Interviewer: Which surface does this minibinder cover on its target, an SCP domain-containing protein from Bacillaceae?

The target sequence is: MKEGFEYQLFDLTNASRVMHGLGVLEWDDQVRVTARKHSADMAENSYFSHTNPEGQSPFDRMEEDDIAFSVAGENLAYGQFSSIFAHEGLMNSLGHRENILKSDFKLLGVGVAFGPKHEPYFTENFYSKRKF

The starting binder is: MKKEEFRENFLKLKDKDEDLFGENEKVVEYIEKKVLSDEKRRKAFFDGAITYLKESNNSAKNSVIRIILKLLYIKYIN

Here is the predicted structure of the unmutated complex.
């Protein structure tokens, strides 16, 4: 189920951070909603991009959902039928790996949705809260 | 059935007997205490690991992934 894939990718992300001497990211249900919506949009409309058809970036989507961030990032994965494969691929991609290992991030939401052939779409939304 | 499927595919991995735990105590403790101790998370990893093992080419290159597979085998399959 999609929740199992979400937990698994979250845990793999944090395990990799621990291996690299970083702190774990906190599970954030609020940004998880943002991540799930993007995965569902990509699955329903058959696209794979940080920018949705309306022209919104990940930052635009997080702002729309009232996520107040000082720094933010997004990783996407598609088509792997295991979060273990997805995580392996993300860690082998320099840009995705940089997000996973970025010390500035404190919170993570993972959202999974399935396309019409049950292909999974994964979104990781990372951020740190804005402070005054 | 699923346990035997995991066992069969895990035993095919190259370097499955490599001692990863001594060099990675911090991440091993994290995985054991925060991930695999929880039944829902453990079940998700077990299911995902079977899929991964069946499609891997007898190789798991990422160290975190190898640690998780070995912990599942030692603690829940073997």
């Amino acid at each position: 189920m999609k929740e199992g894939f979400e937990y698994q990718l979250f845990d793999l992300t944090n395990a990799s951070r621990v291996m690299h001497g970083l702190g774990v990211l906190e599970w954030d249900d609020q940004v998880r909603v943002t991540a799930r919506k993007h995965s569902a949009d990509m699955a329903e409309n058959s696209y794979f991009s940080h920018t949705n058809p309306e022209g919104q970036s990940p930052f635009d989507r997080m702002e729309e959902d009232d996520i107040a961030f000082s720094v933010a990032g997004e990783n996407l994965a598609y088509g792997q039928f295991s979060s273990i494969f997805a995580h392996e691929g993300l860690m082998n991609s320099l840009g995705h790996r940089e997000n996973i290992l970025k010390s500035d991030f404190k919170l993570l939401g993972v959202g999974v949705a399935f396309g019409p052939k049950h292909e999974p779409y994964f979104t990781e939304n990372f951020y740190s809260k804005r402070k005054f | 059935m699923k346990k035997e499927e995991f066992r069969e595919n895990f035993l095919k991995l190259k370097d499955k007997d490599e001692d990863l735990f001594g060099e990675n105590e911090k991440v091993v403790e994290y995985i054991e205490k925060k991930v695999l101790s929880d039944e829902k998370r453990r079940k998700a990893f077990f299911d995902g690991a079977i899929t991964y093992l069946k499609e891997s080419n007898n190789s798991a290159k990422n160290s975190v992934i190898r640690i998780i597979l070995k912990l599942l085998y030692i603690k829940y399959i073997n």

Designer: It covers the target's helices around Gly4 to Met19 and Ile84 to Met91, plus nearby loops. Binder helix 2 lies against target Ala15, Val18 and Met19. Helix 3 reaches from target Gln8 and Asp11 across to Phe85 and Glu88, and helix 4 meets both target helices. All structures and outcomes here are computed predictions, with nothing measured. Each variant is compared with the template, the best binder so far.

Interviewer: How does Y30L+G48R fare?

Designer: It ranks far worse, with no reliable placement on the target. In the template, binder Tyr30 covers target Asn14, Ala15, Val18 and Val24, while binder Gly48 hydrogen-bonds through its backbone to target Ser82. Leucine may cover too little, or arginine may crowd the interface.

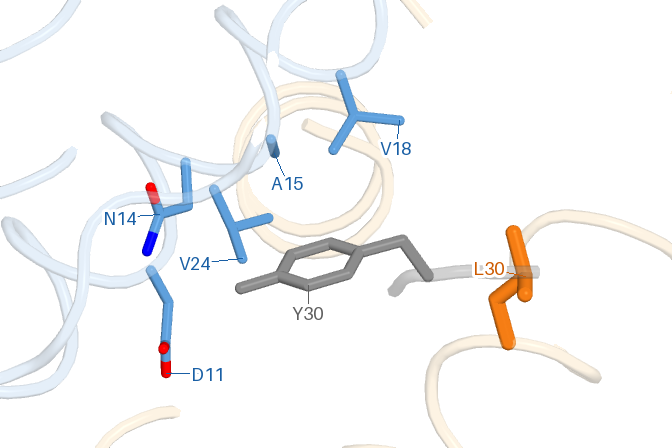
Y30L overlaid on the template's pose, with the old side chain gray, the new one orange, and target residues including Asn14, Ala15, Val18 and Val24 blue. In every panel, a dashed line is a polar contact in that particular model; the description keeps to bonds found in a majority of the models.

Interviewer: And Y30G+R41F?

Designer: This also ranks far worse and cannot be placed with confidence. The binder loses both the Tyr30 ring and the salt bridge from its Arg41 to target Asp11. Either loss could be responsible.

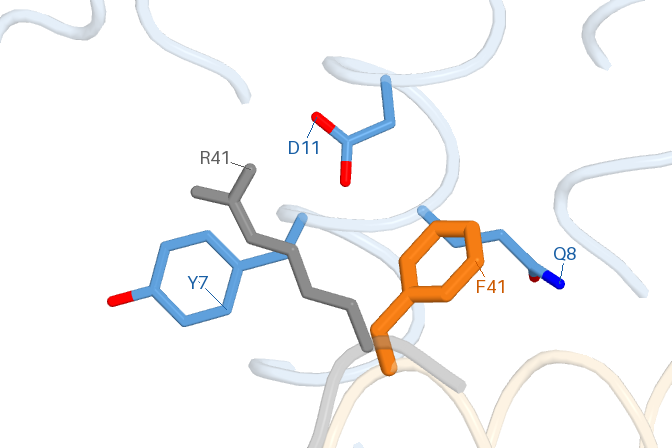
R41F beside target Tyr7, Gln8 and Asp11.

Interviewer: What about N24K+F45Y?

Designer: The variant ranks worse. Binder residue 24 still touches target Met19. Binder Phe45 rests against target Gln8, Asp11 and Leu12, and tyrosine adds hydrogen bonds to Asp11 and the Gln8 backbone. However, other contacts with target Ala15 and Met19 disappear, suggesting that the new bonds come at the expense of overall fit.

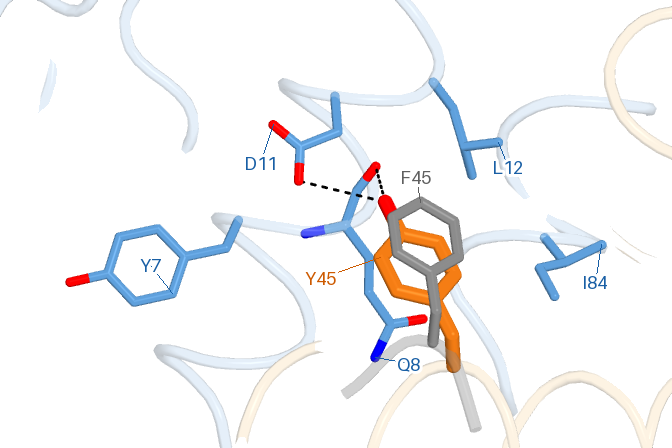
F45Y with target Gln8, Asp11 and Leu12.

Interviewer: Where does R41F+V64T rank?

Designer: Far worse. Binder Phe41 gives up the salt bridge and finds no lasting partner. Binder Thr64 hydrogen-bonds to target Ser16 but lacks valine's contact with target Met19, so a polar group may be a poor trade there.

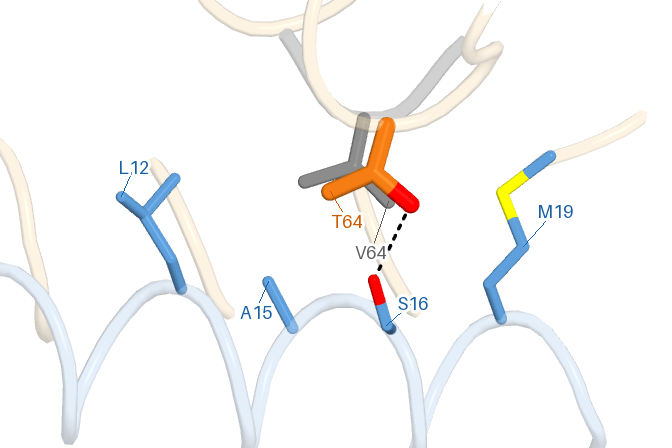
V64T near target Ala15, Ser16 and Met19.

Interviewer: What happens with F45Y+V64I?

Designer: That pair ranks far worse. Binder Tyr45 bonds to the backbone of target Gln8 but leaves Asp11, while binder Ile64 keeps valine's partners. Contacts elsewhere with target Met19 and Ser82 vanish, perhaps because the added bulk shifts the binder.

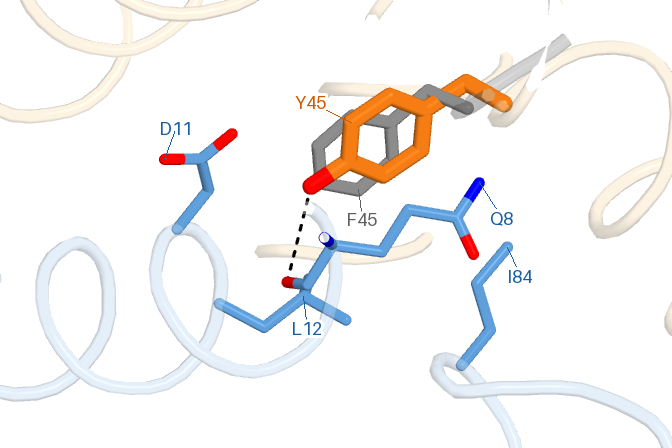
F45Y among target Gln8, Asp11, Leu12 and Ile84.

Interviewer: And G48N+E55K?

Designer: It ranks better and becomes the template. Where glycine offers only a backbone bond, binder Asn48 hydrogen-bonds to target Gln8 and touches Ser82 and Ile84. Binder Lys55 keeps glutamate's contact with target Phe85 and adds Phe81, plausibly laying its long carbon chain along the rings. Either gain may outweigh the contacts lost elsewhere with target Gly4 and Ser82.

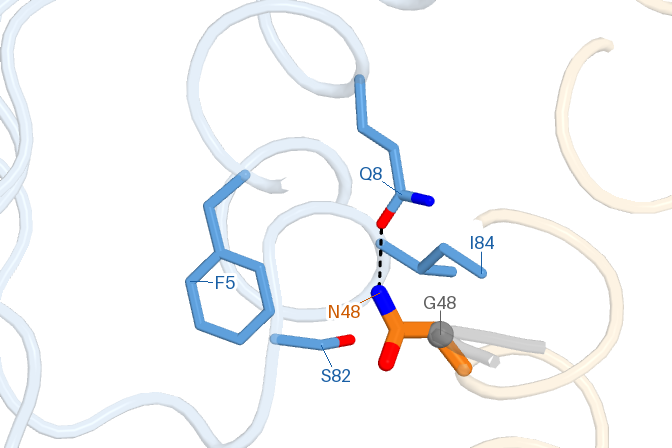
G48N with target Phe5, Gln8, Ser82 and Ile84.

Interviewer: How does A44N+S63K do?

Designer: This variant ranks better, and both replacements carry forward. Binder Asn44 retains alanine's backbone bond to target Gln8, and now also touches target Gly4 and hydrogen-bonds to its backbone. Glycine leaves its backbone accessible, which may suit an amide partner. Binder Lys63 meets target Met19 as serine does, and could contribute too.

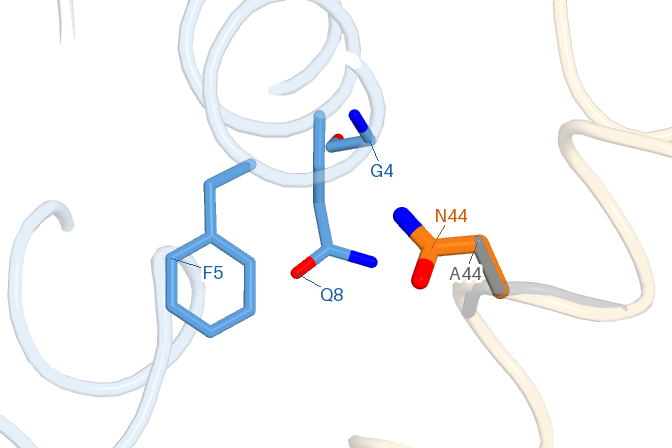
A44N beside target Gly4, Phe5 and Gln8.

Interviewer: What about N24Y+N44F?

Designer: It ranks worse. Binder residue 24 loses its faint contact with target Met19. Binder Phe44 spreads over target Met1, Gly4, Phe5 and Gln8 but forfeits asparagine's hydrogen bonds, which may matter more than the extra coverage.

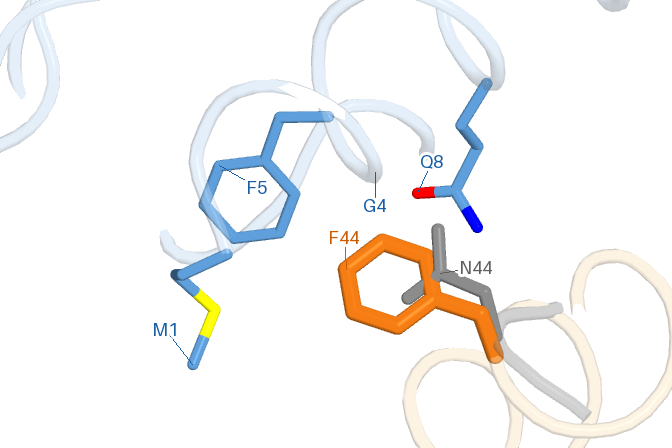
N44F with target Met1, Gly4, Phe5 and Gln8.

Interviewer: And N24S+K63M?

Designer: The pair ranks far worse, leaving the binder's position uncertain. In the template, binder Asn24 only grazes target Met19, while binder Lys63 lies against it. These contacts do not explain so large a drop.

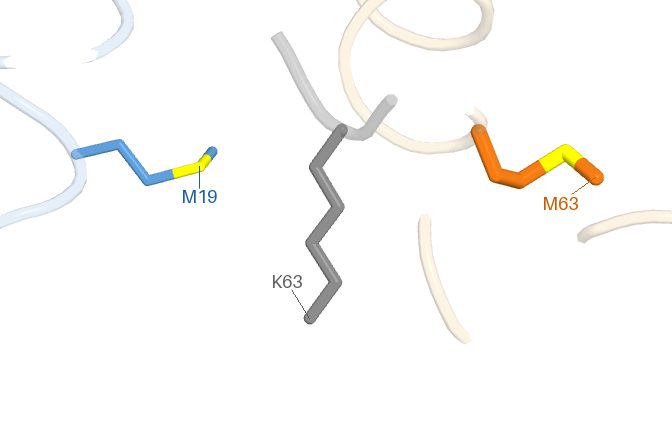
K63M overlaid on the template's pose, near target Met19.

Interviewer: Where does N48L+N62S rank?

Designer: Far worse. Binder Leu48 touches target Phe5, Ser82 and Ile84, but its side chain cannot hydrogen-bond to Gln8. Binder residue 62 moves its glancing contact from target Met91 to Glu88. Although binder Lys61 gains a backbone bond to that glutamate, neighbors in helix 3 lose contacts with target Gln8 and Asp11, suggesting a disturbed polar network.

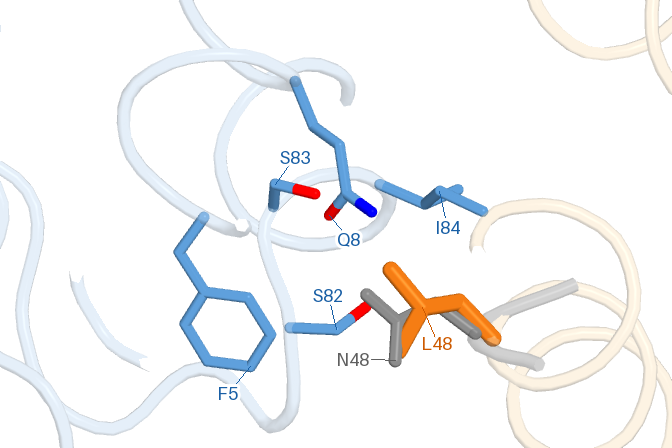
N48L among target Phe5, Gln8, Ser82 and Ile84.

Interviewer: What happens with A49L+T51E?

Designer: It ranks better, giving a new template. Binder Leu49 settles against target Ile84, which alanine hardly reaches. Binder Glu51, like threonine, only skims the area around target Phe81 and Phe85, and binder Ile65 loses touch with target Glu88. Fuller hydrophobic packing is a plausible reason, though neither replacement appears alone.

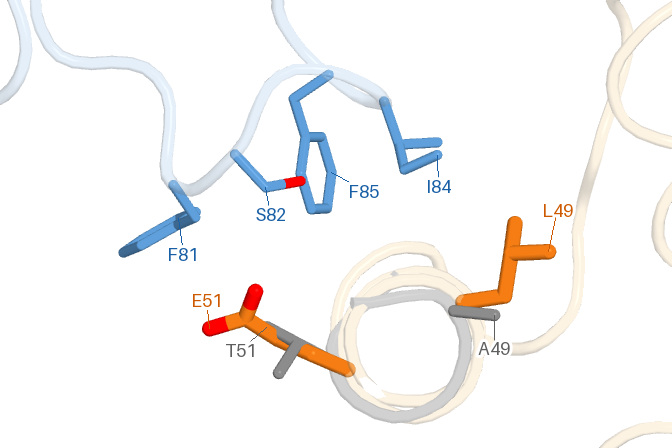
A49L+T51E with target Phe81, Ser82, Ile84 and Phe85.

Interviewer: How does N44F+F45W fare?

Designer: This one ranks worse. Binder Phe44 again sacrifices the hydrogen bonds to target Gly4 and Gln8. Binder Trp45 stays against target Gln8, Leu12 and Ile84 but loses Asp11, and binder Arg41 no longer nestles against target Tyr7 and Asp11. The larger side chains may displace their neighbors.

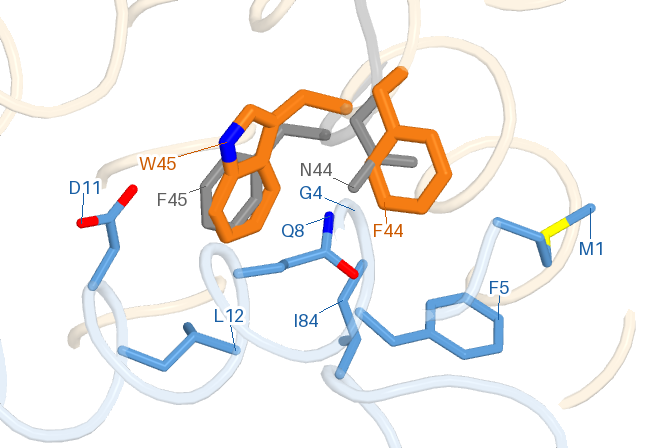
N44F+F45W near target Gly4, Phe5, Gln8, Asp11 and Leu12.

Interviewer: And V35R+N44R?

Designer: It ranks far worse, and no dependable arrangement emerges. In the template, binder Val35 touches target Asp11 and binder Asn44 bonds to target Gly4 and Gln8. Arginine could in principle pair with aspartate, but may be too long for either site.

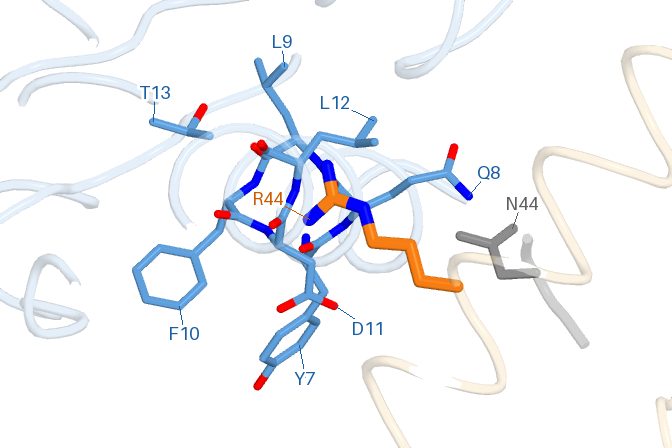
N44R overlaid on the template's pose, with target Tyr7 through Thr13.

Interviewer: What about V27E+E51D?

Designer: The variant ranks worse. Binder Val27 covers target Ala15, Val18 and Met19, whereas glutamate loses Ala15 and brings a charge that probably suits this nonpolar patch poorly. Binder residue 51 remains peripheral. Elsewhere, binder Ile67 gains target Met19, while contacts with target Tyr7 and Gly4 are lost.

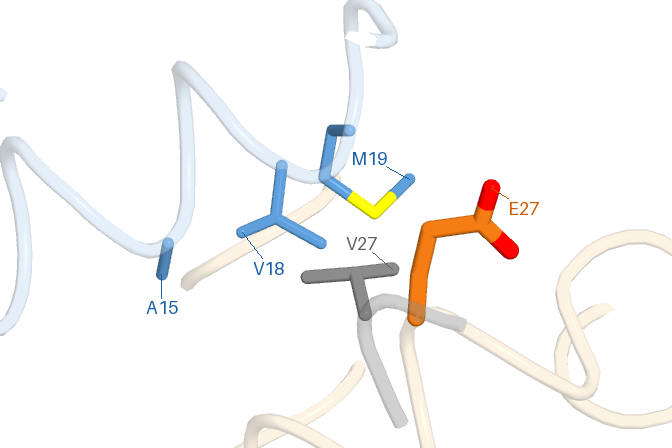
V27E beside target Ala15, Val18 and Met19.

Interviewer: Where does I31M+V64I rank?

Designer: Worse. Binder residue 31 still meets target Ala15, and binder residue 64 still meets target Ala15, Ser16 and Met19. The unchanged contacts leave the result unexplained.

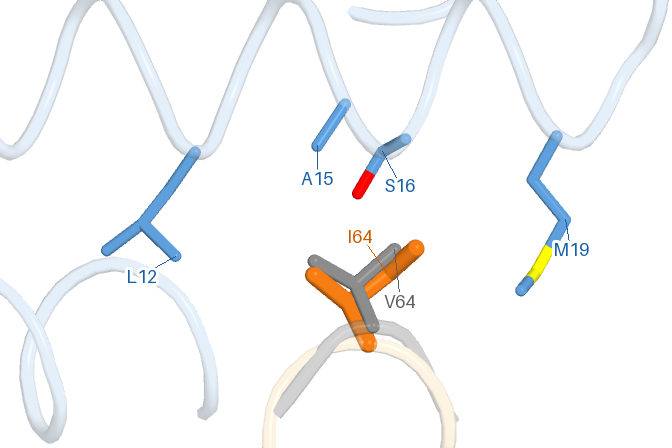
V64I with target Leu12, Ala15, Ser16 and Met19.

Interviewer: How does F45P+E51K do?

Designer: It ranks far worse, without a trustworthy placement. Proline removes the binder ring that lies against target Gln8, Asp11, Leu12 and Ile84, and may distort helix 3. That seems a likelier cause than reversing the charge of the binder's lightly engaged Glu51, but the effects cannot be separated.

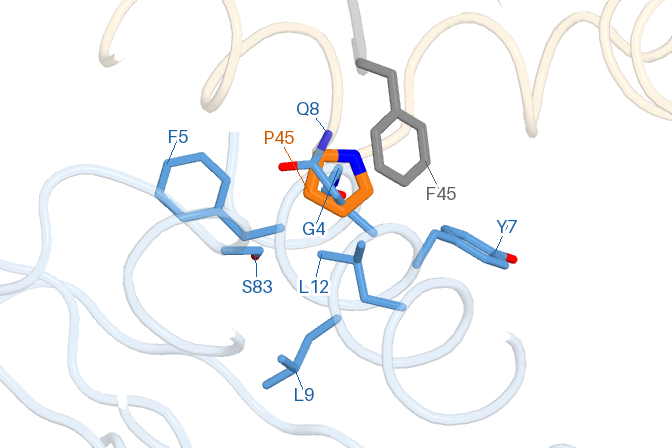
F45P overlaid on the template's pose, near target Phe5, Gln8 and Leu12.

Interviewer: Which design ranks best overall?

Designer: The one carrying A44N+G48N+A49L+T51E+E55K+S63K. It ranks far better than the start, and its interface is predicted with confidence.

Its sequence is: MKKEEFRENFLKLKDKDEDLFGENEKVVEYIEKKVLSDEKRRKNFFDNLIEYLKKSNNSAKNKVIRIILKLLYIKYIN

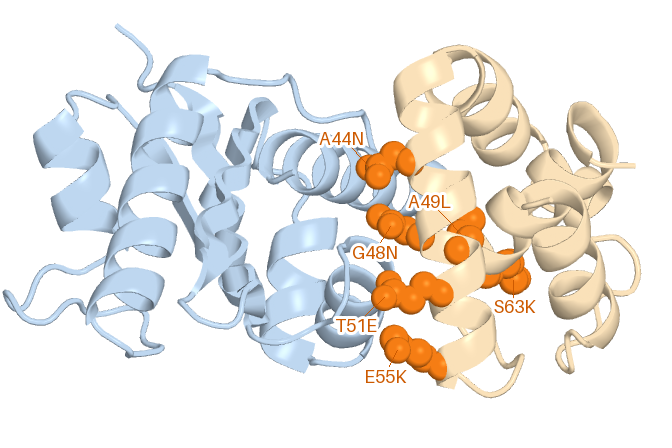
The whole final complex, with the target pale blue, the binder pale orange, and side chains that differ from the start as orange spheres.

Interviewer: So what does this target want from a binder?

Designer: The predictions favor nonpolar cover over target Ala15, Val18 and Met19, supplied by binder Val27, Tyr30, Ile31 and Val64, with Lys63 alongside. Around target Gly4, Gln8 and Asp11 they favor polar partners: binder Asn44 and Asn48 for hydrogen bonds and Arg41 for a salt bridge, next to Val35 and the Phe45 ring. Target Ile84 takes binder Leu49, Ile65 and Tyr52, which also hydrogen-bonds to target Glu88, while binder Lys55 lies along target Phe81 and Phe85.

They disfavor variants that shrink binder Tyr30, remove Arg41, put charge at 27 or 35, exchange the asparagines at 44 and 48 for bulky or nonpolar groups, or replace Phe45 or Val64 even with close relatives. Because the replacements come in pairs, each preference for a single position remains an inference.